# Nanobody mutations against a crAss001_48 related protein

The target is a crAss001_48 related protein from Burkholderiales.

Target sequence: MTAGLMPHELRVVHEKNELDERLAKLNSFIAGEAFAKLDWEDSKLLVRQSGLMTQLQGVLADRIARFSAKK

Starting nanobody, numbered sequentially like the target: QVQLVESGGGLVQAGGSLRLSCAASGRTSNIYKYGWFRQAPGKERESVAAISLAGGGTHYADSVKGRFTISRDNSKNTVYLQMNSLKPEDTAVYYCAAFGLDLYNGGRPKEYWGQGTQVTVSS

Predicted starting complex, target first:
């Protein structure tokens, strides 16, 4: 699926893959029991972080889709 | 929109017990935590207890550990604070709070607060 991509396009694919992994780990922590013990303000920041990472994930997916469409 | 309504406050003698209720209504599916906070006159508002919806875990301030219990009735969309062995220093307005993710507002957490219920513990 990465065949024919320019070097900068491959970097975006790599960024998306790393983001997917980090977001999955963050969401697992938020869903786990340890999240309850986190300070209220830190809990809000982690939830905000998850939301922002989800939005970035969507943007990177859209950018990658456009790489293929231009070929 | 989430609305939180507290009840169960009142006047109680030291050593007594009260159970606070927080009824949640509206779009509660995105809530990550509920918490109880309190504010005594002239003091900053402080966290008392919290409960996480996903894992069901709880957290308590050191000053209330062993005396207070937070719990949740999922079927009634209600969060409780059982307060035992009450002390005059527990006198405060108690607030129910919740937060969730607002995907329509830049992914910022949305925080909801009740109007509070007075707890007065006499010696």
């Amino acid at each position: 699926m990465t065949a024919g991509l320019m070097p900068h396009e491959l970097r975006v694919v790599h960024e998306k893959n790393e983001l997917d992994e980090r977001l999955a780990k963050l969401n697992s922590f938020i869903a786990g029991e340890a999240f309850a013990k986190l300070d209220w303000e830190d809990s809000k920041l982690l939830v905000r972080q998850s939301g922002l990472m989800t939005q970035l994930q969507g943007v990177l997916a859209d950018r990658i889709a456009r790489f293929s469409a231009k070929k | 929109q989430v609305q939180l309504v507290e009840s169960g406050g009142g006047l109680v003698q030291a050593g007594g017990s009260l159970r606070l209720s927080c009824a949640a209504s509206g779009r509660t599916s995105n809530i990550y935590k509920y918490g109880w906070f309190r504010q005594a006159p002239g003091k900053e508002r402080e966290s008392v207890a919290a409960i996480s919806l996903a894992g069901g875990g709880t957290h308590y301030a050191d000053s209330v550990k062993g005396r207070f219990t937070i719990s949740r009735d999922n079927s009634k969309n209600t969060v409780y604070l059982q307060m035992n062995s009450l002390k005059p220093e527990d006198t405060a307005v108690y607030y129910c709070a919740a937060f969730g993710l607002d995907l329509y507002n830049g992914g910022r957490p949305k925080e909801y607060w009740g109007q509070g219920t007075q707890v007065t513990v006499s010696s």

All structures and effects on binding here are a prediction model's presumably reasonable guesses, not measurements.

## Arginine 108 to valine, glutamate 111 to tyrosine

In the binder's CDR3, Arg108 lies against the like-charged target Arg48. Binder Glu111 hydrogen-bonds to target Trp40 and salt-bridges to target Lys44, but sits near target Glu41. Does removing both charges help?

Prediction: Binding is expected to weaken, so the starting design remains the reference. The mutant cannot be placed reliably; losing the glutamate's bonds may outweigh any relief from repulsion.

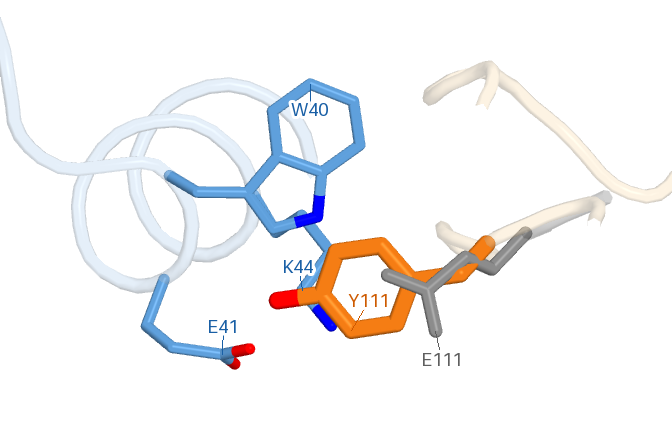
Glutamate 111 to tyrosine, overlaid on the earlier pose, with the old side chain gray, the new orange, and target Trp40, Glu41 and Lys44 blue. Dashes in these pictures mark polar contacts in a single prediction; some don't hold up in repeat predictions, and the text doesn't count them.

## Phenylalanine 99 to tryptophan, proline 109 to isoleucine

CDR3's Phe99 nestles among target Phe35, Trp40, Ser43, Lys44 and Val47, while binder Pro109 meets target Lys44 and Arg48. Is there room for larger side chains?

Prediction: This is a far poorer predicted binder, with no dependable pose. Tryptophan may overfill the phenylalanine's site, though either mutation could be responsible.

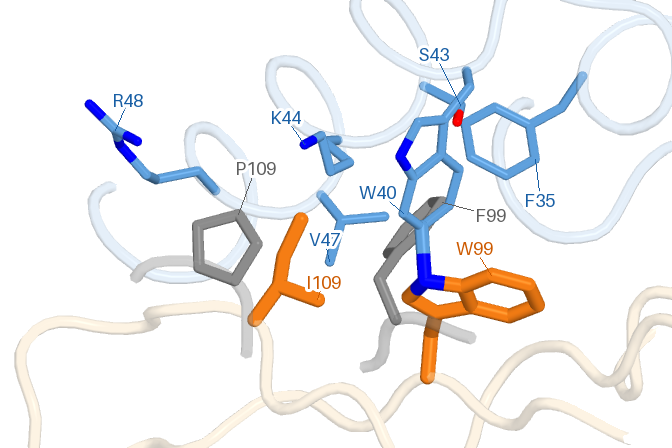
Phenylalanine 99 to tryptophan and proline 109 to isoleucine, near target Trp40, Lys44 and Arg48.

## Proline 109 to methionine

What if binder Pro109, resting against target Lys44 and Arg48, alone becomes methionine?

Prediction: The mutation is predicted to strengthen binding and enters the reference. Methionine keeps both partners, and binder Arg108 no longer holds its charge close to target Arg48. A flexible, nonpolar chain may suit the long stems of these basic residues, and reduced repulsion may also help.

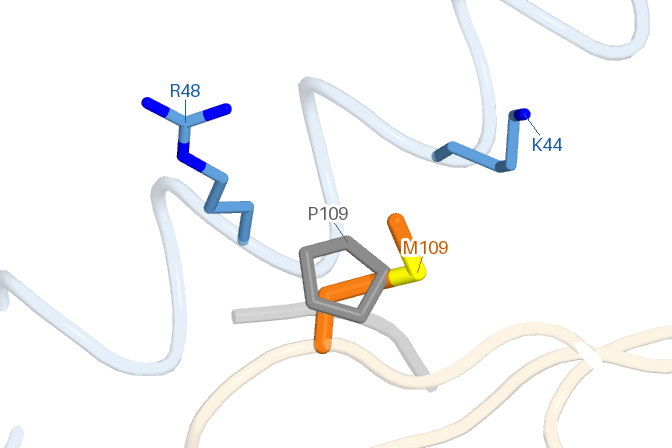
Proline 109 to methionine, beside target Lys44 and Arg48.

## Glycine 35 to isoleucine, serine 52 to alanine

Gly35 in CDR1 only grazes target Trp40, and Ser52 in CDR2 contacts target Ala36. How does making both more hydrophobic fare?

Prediction: Modelled binding weakens greatly, and the reference stands. The complex is too uncertain to interpret, but a branched side chain replacing glycine could crowd target Trp40.

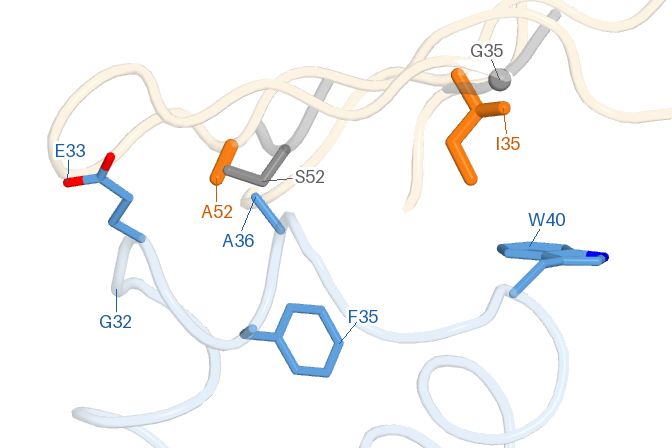
Serine 52 to alanine and glycine 35 to isoleucine, with target Ala36 and Trp40.

## Lysine 33 to glutamine, threonine 58 to glutamine

CDR1's Lys33 hydrogen-bonds to target Ser43 and the backbone of target Phe35, Ala36 and Leu38, and also touches target Trp40. CDR2's Thr58 merely brushes target Ala36 and Lys37. Can glutamine serve at both positions?

Prediction: The mutant is a poorer predicted binder and is dropped. Binder Gln33 retains only the contact with target Trp40, while binder Gln58 stays peripheral. The lysine's lost hydrogen bonds are the likely cost.

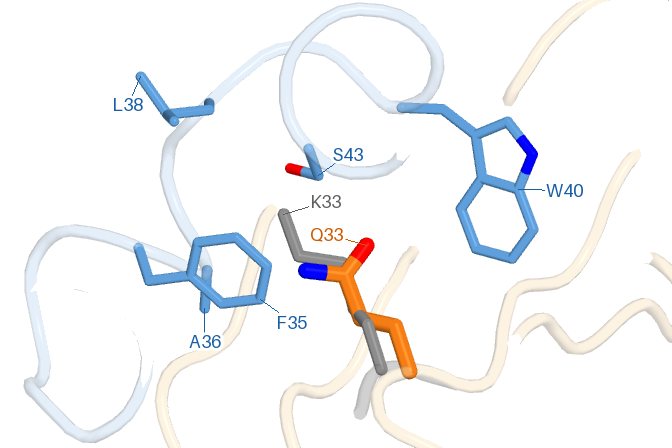
Lysine 33 to glutamine, among target Phe35, Ala36, Leu38, Trp40 and Ser43.

## Phenylalanine 99 to arginine, leucine 101 to tyrosine

Binder Phe99 occupies the patch around target Trp40 and Val47, and its CDR3 neighbour Leu101 shares that valine. What do the more polar arginine and tyrosine do here?

Prediction: They are predicted to weaken binding sharply, leaving no trustworthy pose. Burying a charge where the aromatic ring sat is plausibly costly, although the tyrosine may contribute.

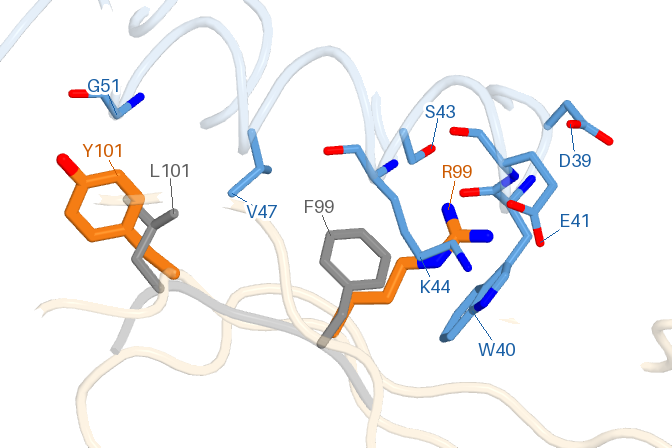
Phenylalanine 99 to arginine and leucine 101 to tyrosine, overlaid on the earlier pose near target Trp40, Lys44 and Val47.

## Serine 52 to alanine, histidine 59 to aspartate

In CDR2, Ser52 touches target Ala36 and binder His59 leans on target Lys37. What follows from pairing alanine with an acid?

Prediction: This better predicted binder becomes the reference. Alanine keeps the serine's contact, aspartate forms a salt bridge with target Lys37, and binder Thr58 gains a backbone hydrogen bond to that lysine. Charge pairing may explain the gain, though neither mutation is isolated. Alanine's acceptability here suggests that binder Ile35 caused the earlier loss.

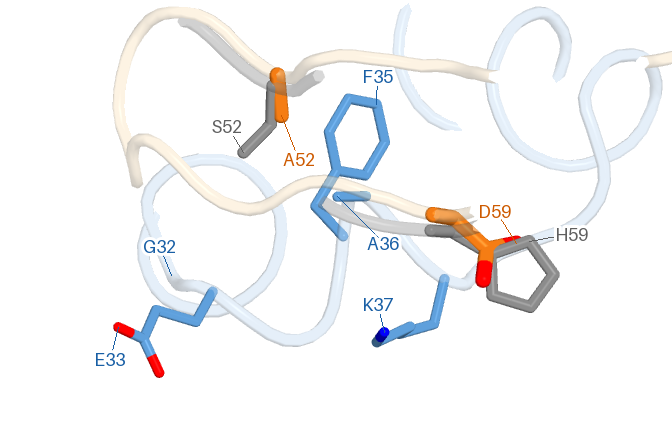
Serine 52 to alanine and histidine 59 to aspartate, by target Ala36 and Lys37.

## Glycine 35 to arginine, aspartate 59 to glutamate

Binder Gly35 skims target Trp40, while binder Asp59 pairs with target Lys37. Can both positions take longer residues?

Prediction: Computed binding is much weaker, and the binder's placement is unclear. Arginine probably fits badly beside target Trp40, but the longer acid could also disturb the salt bridge.

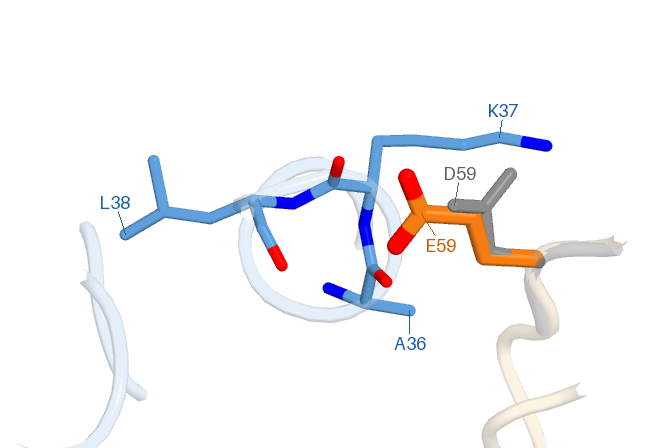
Aspartate 59 to glutamate, overlaid on the earlier pose with target Ala36, Lys37 and Leu38.

## Alanine 52 to aspartate, glutamate 111 to glutamine

Binder Ala52 sits against target Ala36, and binder Glu111 bonds to target Trp40 and Lys44. What happens when the first gains a charge and the second loses one?

Prediction: The result is a much poorer predicted binder, without a reliable arrangement. Glutamine cannot form a salt bridge, and aspartate may be ill suited to a nonpolar contact.

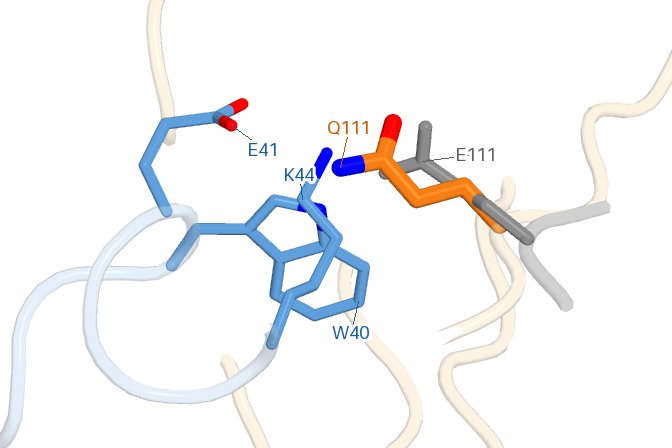
Glutamate 111 to glutamine, overlaid on the earlier pose with target Trp40, Glu41 and Lys44.

## Lysine 33 to phenylalanine, glycine 106 to histidine

Binder Lys33 donates hydrogen bonds to the target's backbone and Ser43. In CDR3, Gly106 makes a backbone hydrogen bond with target Gln55. Do aromatic rings suit these sites?

Prediction: The pair is predicted to weaken binding severely, and no credible complex emerges. Phenylalanine cannot supply the lysine's hydrogen bonds, a likely cost shared with the glutamine mutant. The histidine's part is unknown.

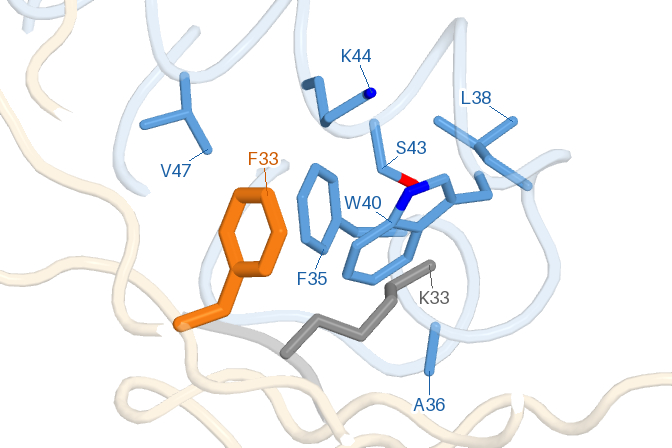
Lysine 33 to phenylalanine, near target Phe35, Ala36, Leu38 and Ser43.

## Alanine 97 to tryptophan

Ala97, at the base of CDR3, touches target Trp40. How does a large ring compare with its methyl group?

Prediction: Predicted binding falls steeply, so alanine stays. Tryptophan still meets target Trp40, binder Ala52 reaches target Phe35, and binder Met109 reaches target Val47. These contacts do not explain the loss; the bulk may strain the fit.

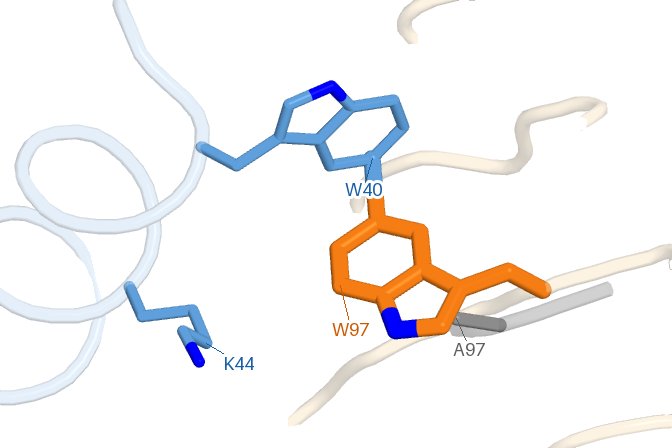
Alanine 97 to tryptophan, beside target Trp40 and Lys44.

## Alanine 54 to isoleucine, glycine 55 to aspartate

CDR2's Ala54 rests on target Ala31, with which binder Gly55 shares a backbone-to-backbone hydrogen bond. What do added bulk and an acid bring?

Prediction: They make a far poorer predicted binder. Both residues now contact target Glu33 instead, and the backbone bond disappears. Aspartate gains a salt bridge to target Lys37, but repulsion from target Glu33 and the lost contacts may outweigh it.

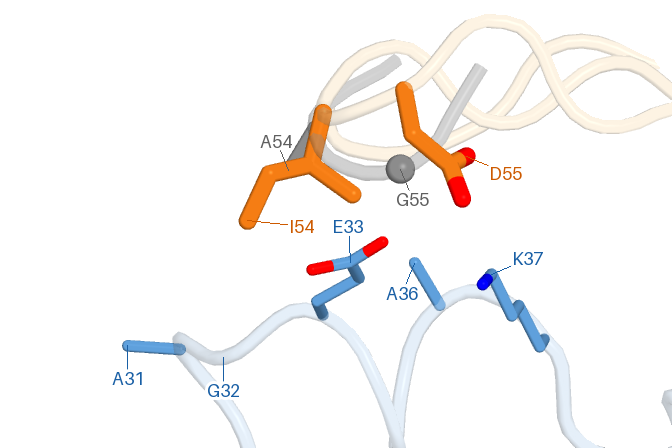
Glycine 55 to aspartate and alanine 54 to isoleucine near target Ala31, Glu33 and Lys37, with the old binder overlaid on the new pose.

## Glycine 35 to aspartate, threonine 58 to glutamine

Binder Gly35 lies just within reach of target Trp40, and binder Thr58 has a backbone hydrogen bond with target Lys37. How do aspartate and glutamine compare?

Prediction: Binding is predicted to weaken greatly. Aspartate presses against target Trp40, while binder Lys33 loses that contact and its bonds to the backbone of target Phe35 and Ala36. Glutamine also lacks the threonine's hydrogen bond. The acid may be diverting the nearby binder lysine.

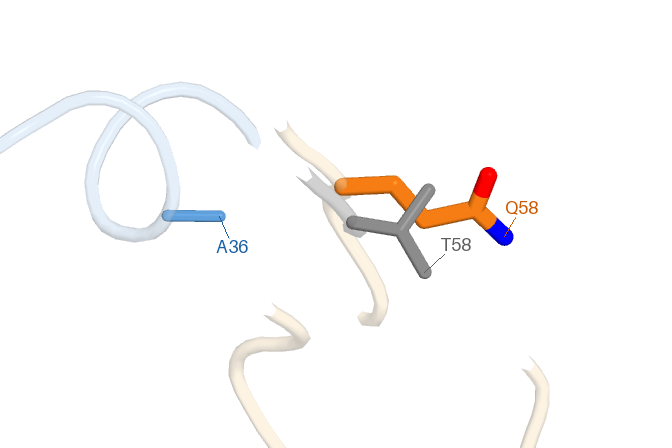
Threonine 58 to glutamine, with target Ala36.

## Aspartate 59 to histidine, phenylalanine 99 to histidine

Binder Asp59 salt-bridges to target Lys37, and binder Phe99 spans the patch from target Phe35 to Val47. Can histidine replace both?

Prediction: This mutant is a much poorer predicted binder. Binder His59 still touches target Lys37, but the salt bridge and binder Thr58's hydrogen bond vanish. Binder His99 gains a hydrogen bond to target Ser43 yet loses target Phe35. The new bond apparently cannot repay these losses.

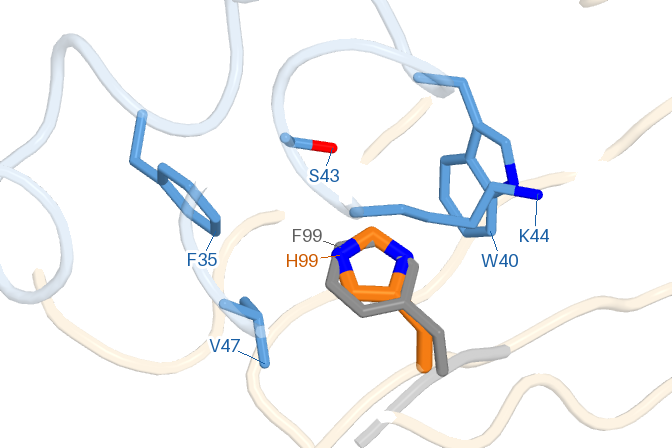
Phenylalanine 99 to histidine, among target Phe35, Trp40, Ser43, Lys44 and Val47.

## Tyrosine 34 to histidine, glutamate 111 to methionine

CDR1's Tyr34 has only glancing contact with target Trp40, whereas binder Glu111 bonds to target Trp40 and Lys44. What comes of a smaller ring and a nonpolar chain?

Prediction: Expected binding drops sharply, with the pose unresolved. Methionine can reproduce neither of the glutamate's bonds well, which fits the losses seen with tyrosine and glutamine at binder position 111.

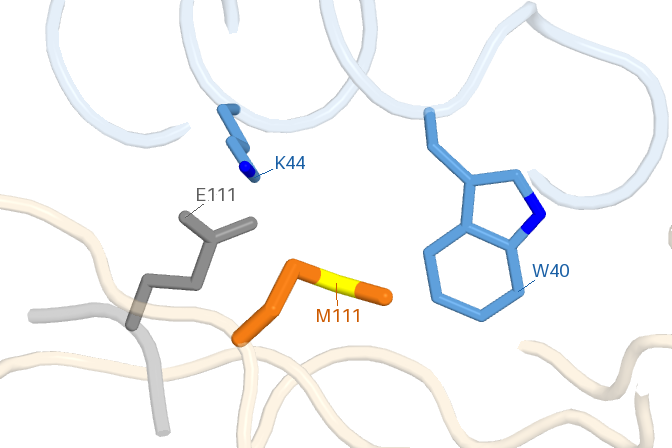
Glutamate 111 to methionine, beside target Trp40 and Lys44.

## Tyrosine 32 to lysine, glycine 55 to serine

CDR1's Tyr32 contacts target Ile30 and Val47, while binder Gly55 bonds to the backbone of target Ala31. What is the effect of lysine and serine?

Prediction: Together they are predicted to strengthen binding, and both join the reference. Lysine keeps only target Val47, and serine trades the backbone bond for contact with target Gly32 and Glu33. Binder Lys33 now fits against target Ser43, and binder Met109 against target Val47. Better overall seating may be the reason, but neither mutation can be credited alone.

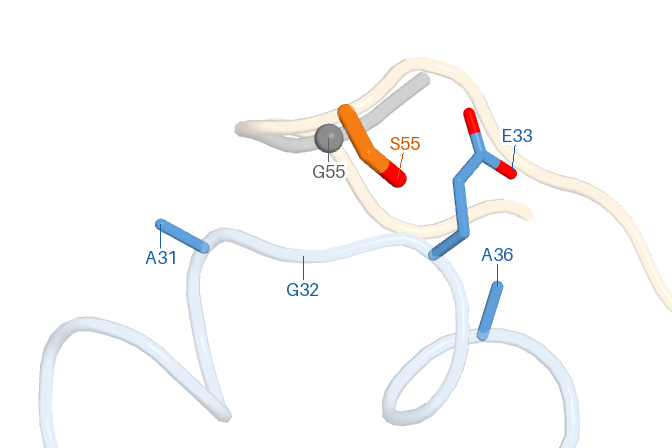
Glycine 55 to serine, near target Ala31, Gly32 and Glu33.

## Alanine 54 to isoleucine, serine 55 to arginine

Binder Ala54 touches target Ala31, and binder Ser55 lies along target Gly32 and Glu33. Does a bulkier pair with a positive charge help?

Prediction: Modelled binding weakens, so the reference holds. Both residues keep their partners, and arginine forms no salt bridge with target Glu33. Binder Asp59 regains its bridge to target Lys37, absent in the current reference, so the contacts leave the loss unexplained.

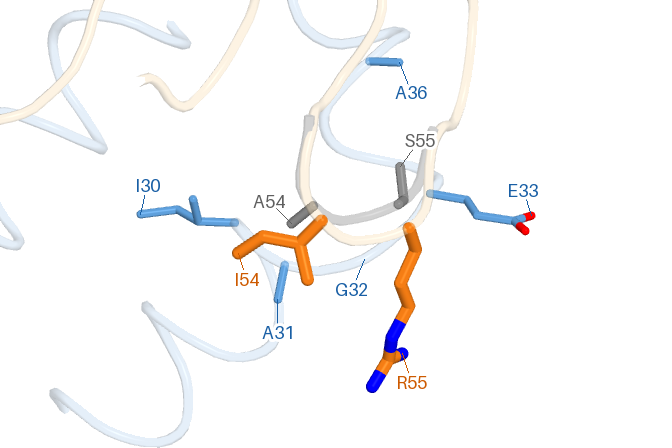
Serine 55 to arginine and alanine 54 to isoleucine, by target Ala31, Gly32 and Glu33.

## Lysine 32 to tryptophan, serine 55 to arginine

Binder Lys32 meets target Val47, and binder Ser55 meets target Gly32 and Glu33. How does arginine fare with tryptophan as its companion?

Prediction: The mutant is a far poorer predicted binder and is set aside. Tryptophan reaches target Ile30 and Val47, but arginine only brushes target Ala31 and Glu33, and binder Met109 loses target Val47. The larger residues may unseat the binder.

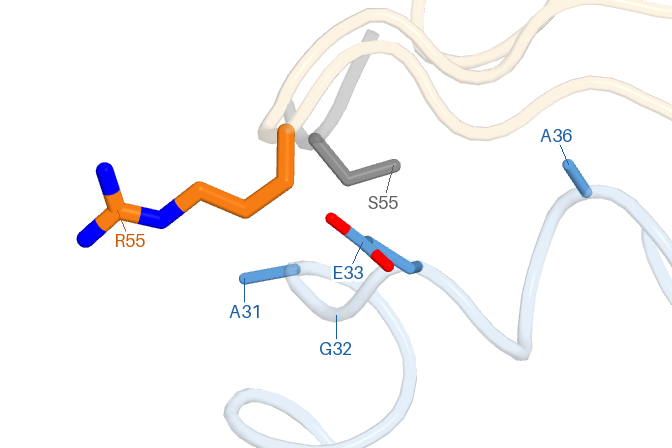
Serine 55 to arginine, with target Ala31, Gly32, Glu33 and Ala36.

## What this target wants from a binder

The best design, a far better predicted binder than the start, carries tyrosine 32 to lysine, serine 52 to alanine, glycine 55 to serine, histidine 59 to aspartate and proline 109 to methionine. Its interface is modelled with confidence.

Final sequence: QVQLVESGGGLVQAGGSLRLSCAASGRTSNIKKYGWFRQAPGKERESVAAIALASGGTDYADSVKGRFTISRDNSKNTVYLQMNSLKPEDTAVYYCAAFGLDLYNGGRMKEYWGQGTQVTVSS

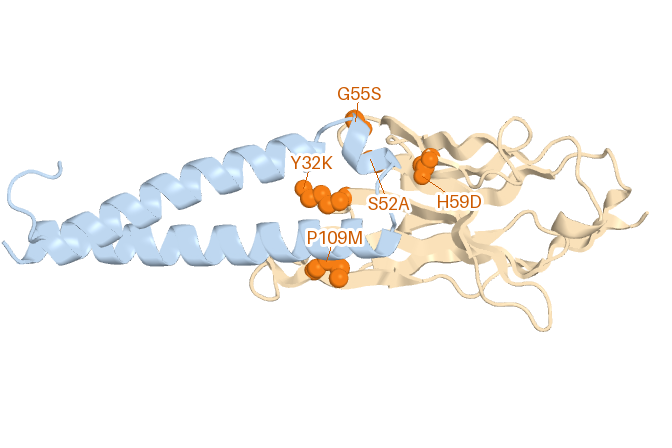
The final complex, with the target pale blue, the binder pale orange and the changed side chains as orange spheres.

The predictions favor a binder that surrounds target Trp40. On the binder, Lys33 supplies hydrogen bonds to the target's backbone and Ser43, Phe99 and framework Phe37 supply nonpolar rings, and Glu111 bonds to target Trp40 and Lys44. Small residues are favored at binder positions 35 and 97, probably to leave the target's tryptophan room.

Around this core, the predictions favor a flexible, nonpolar methionine at binder position 109, aspartate at 59 facing target Lys37, small side chains at 52, 54 and 55, and lysine at 32 in combination with serine at 55. Only positions 97 and 109 are tested singly, so the other preferences are less certain.

They disfavor bulk or charge at binder position 35, a large ring at 97, larger or more polar replacements for binder Phe99, and giving up the bonds of binder Lys33 or Glu111. An added contact or salt bridge is not enough to improve predicted binding when the surrounding fit suffers.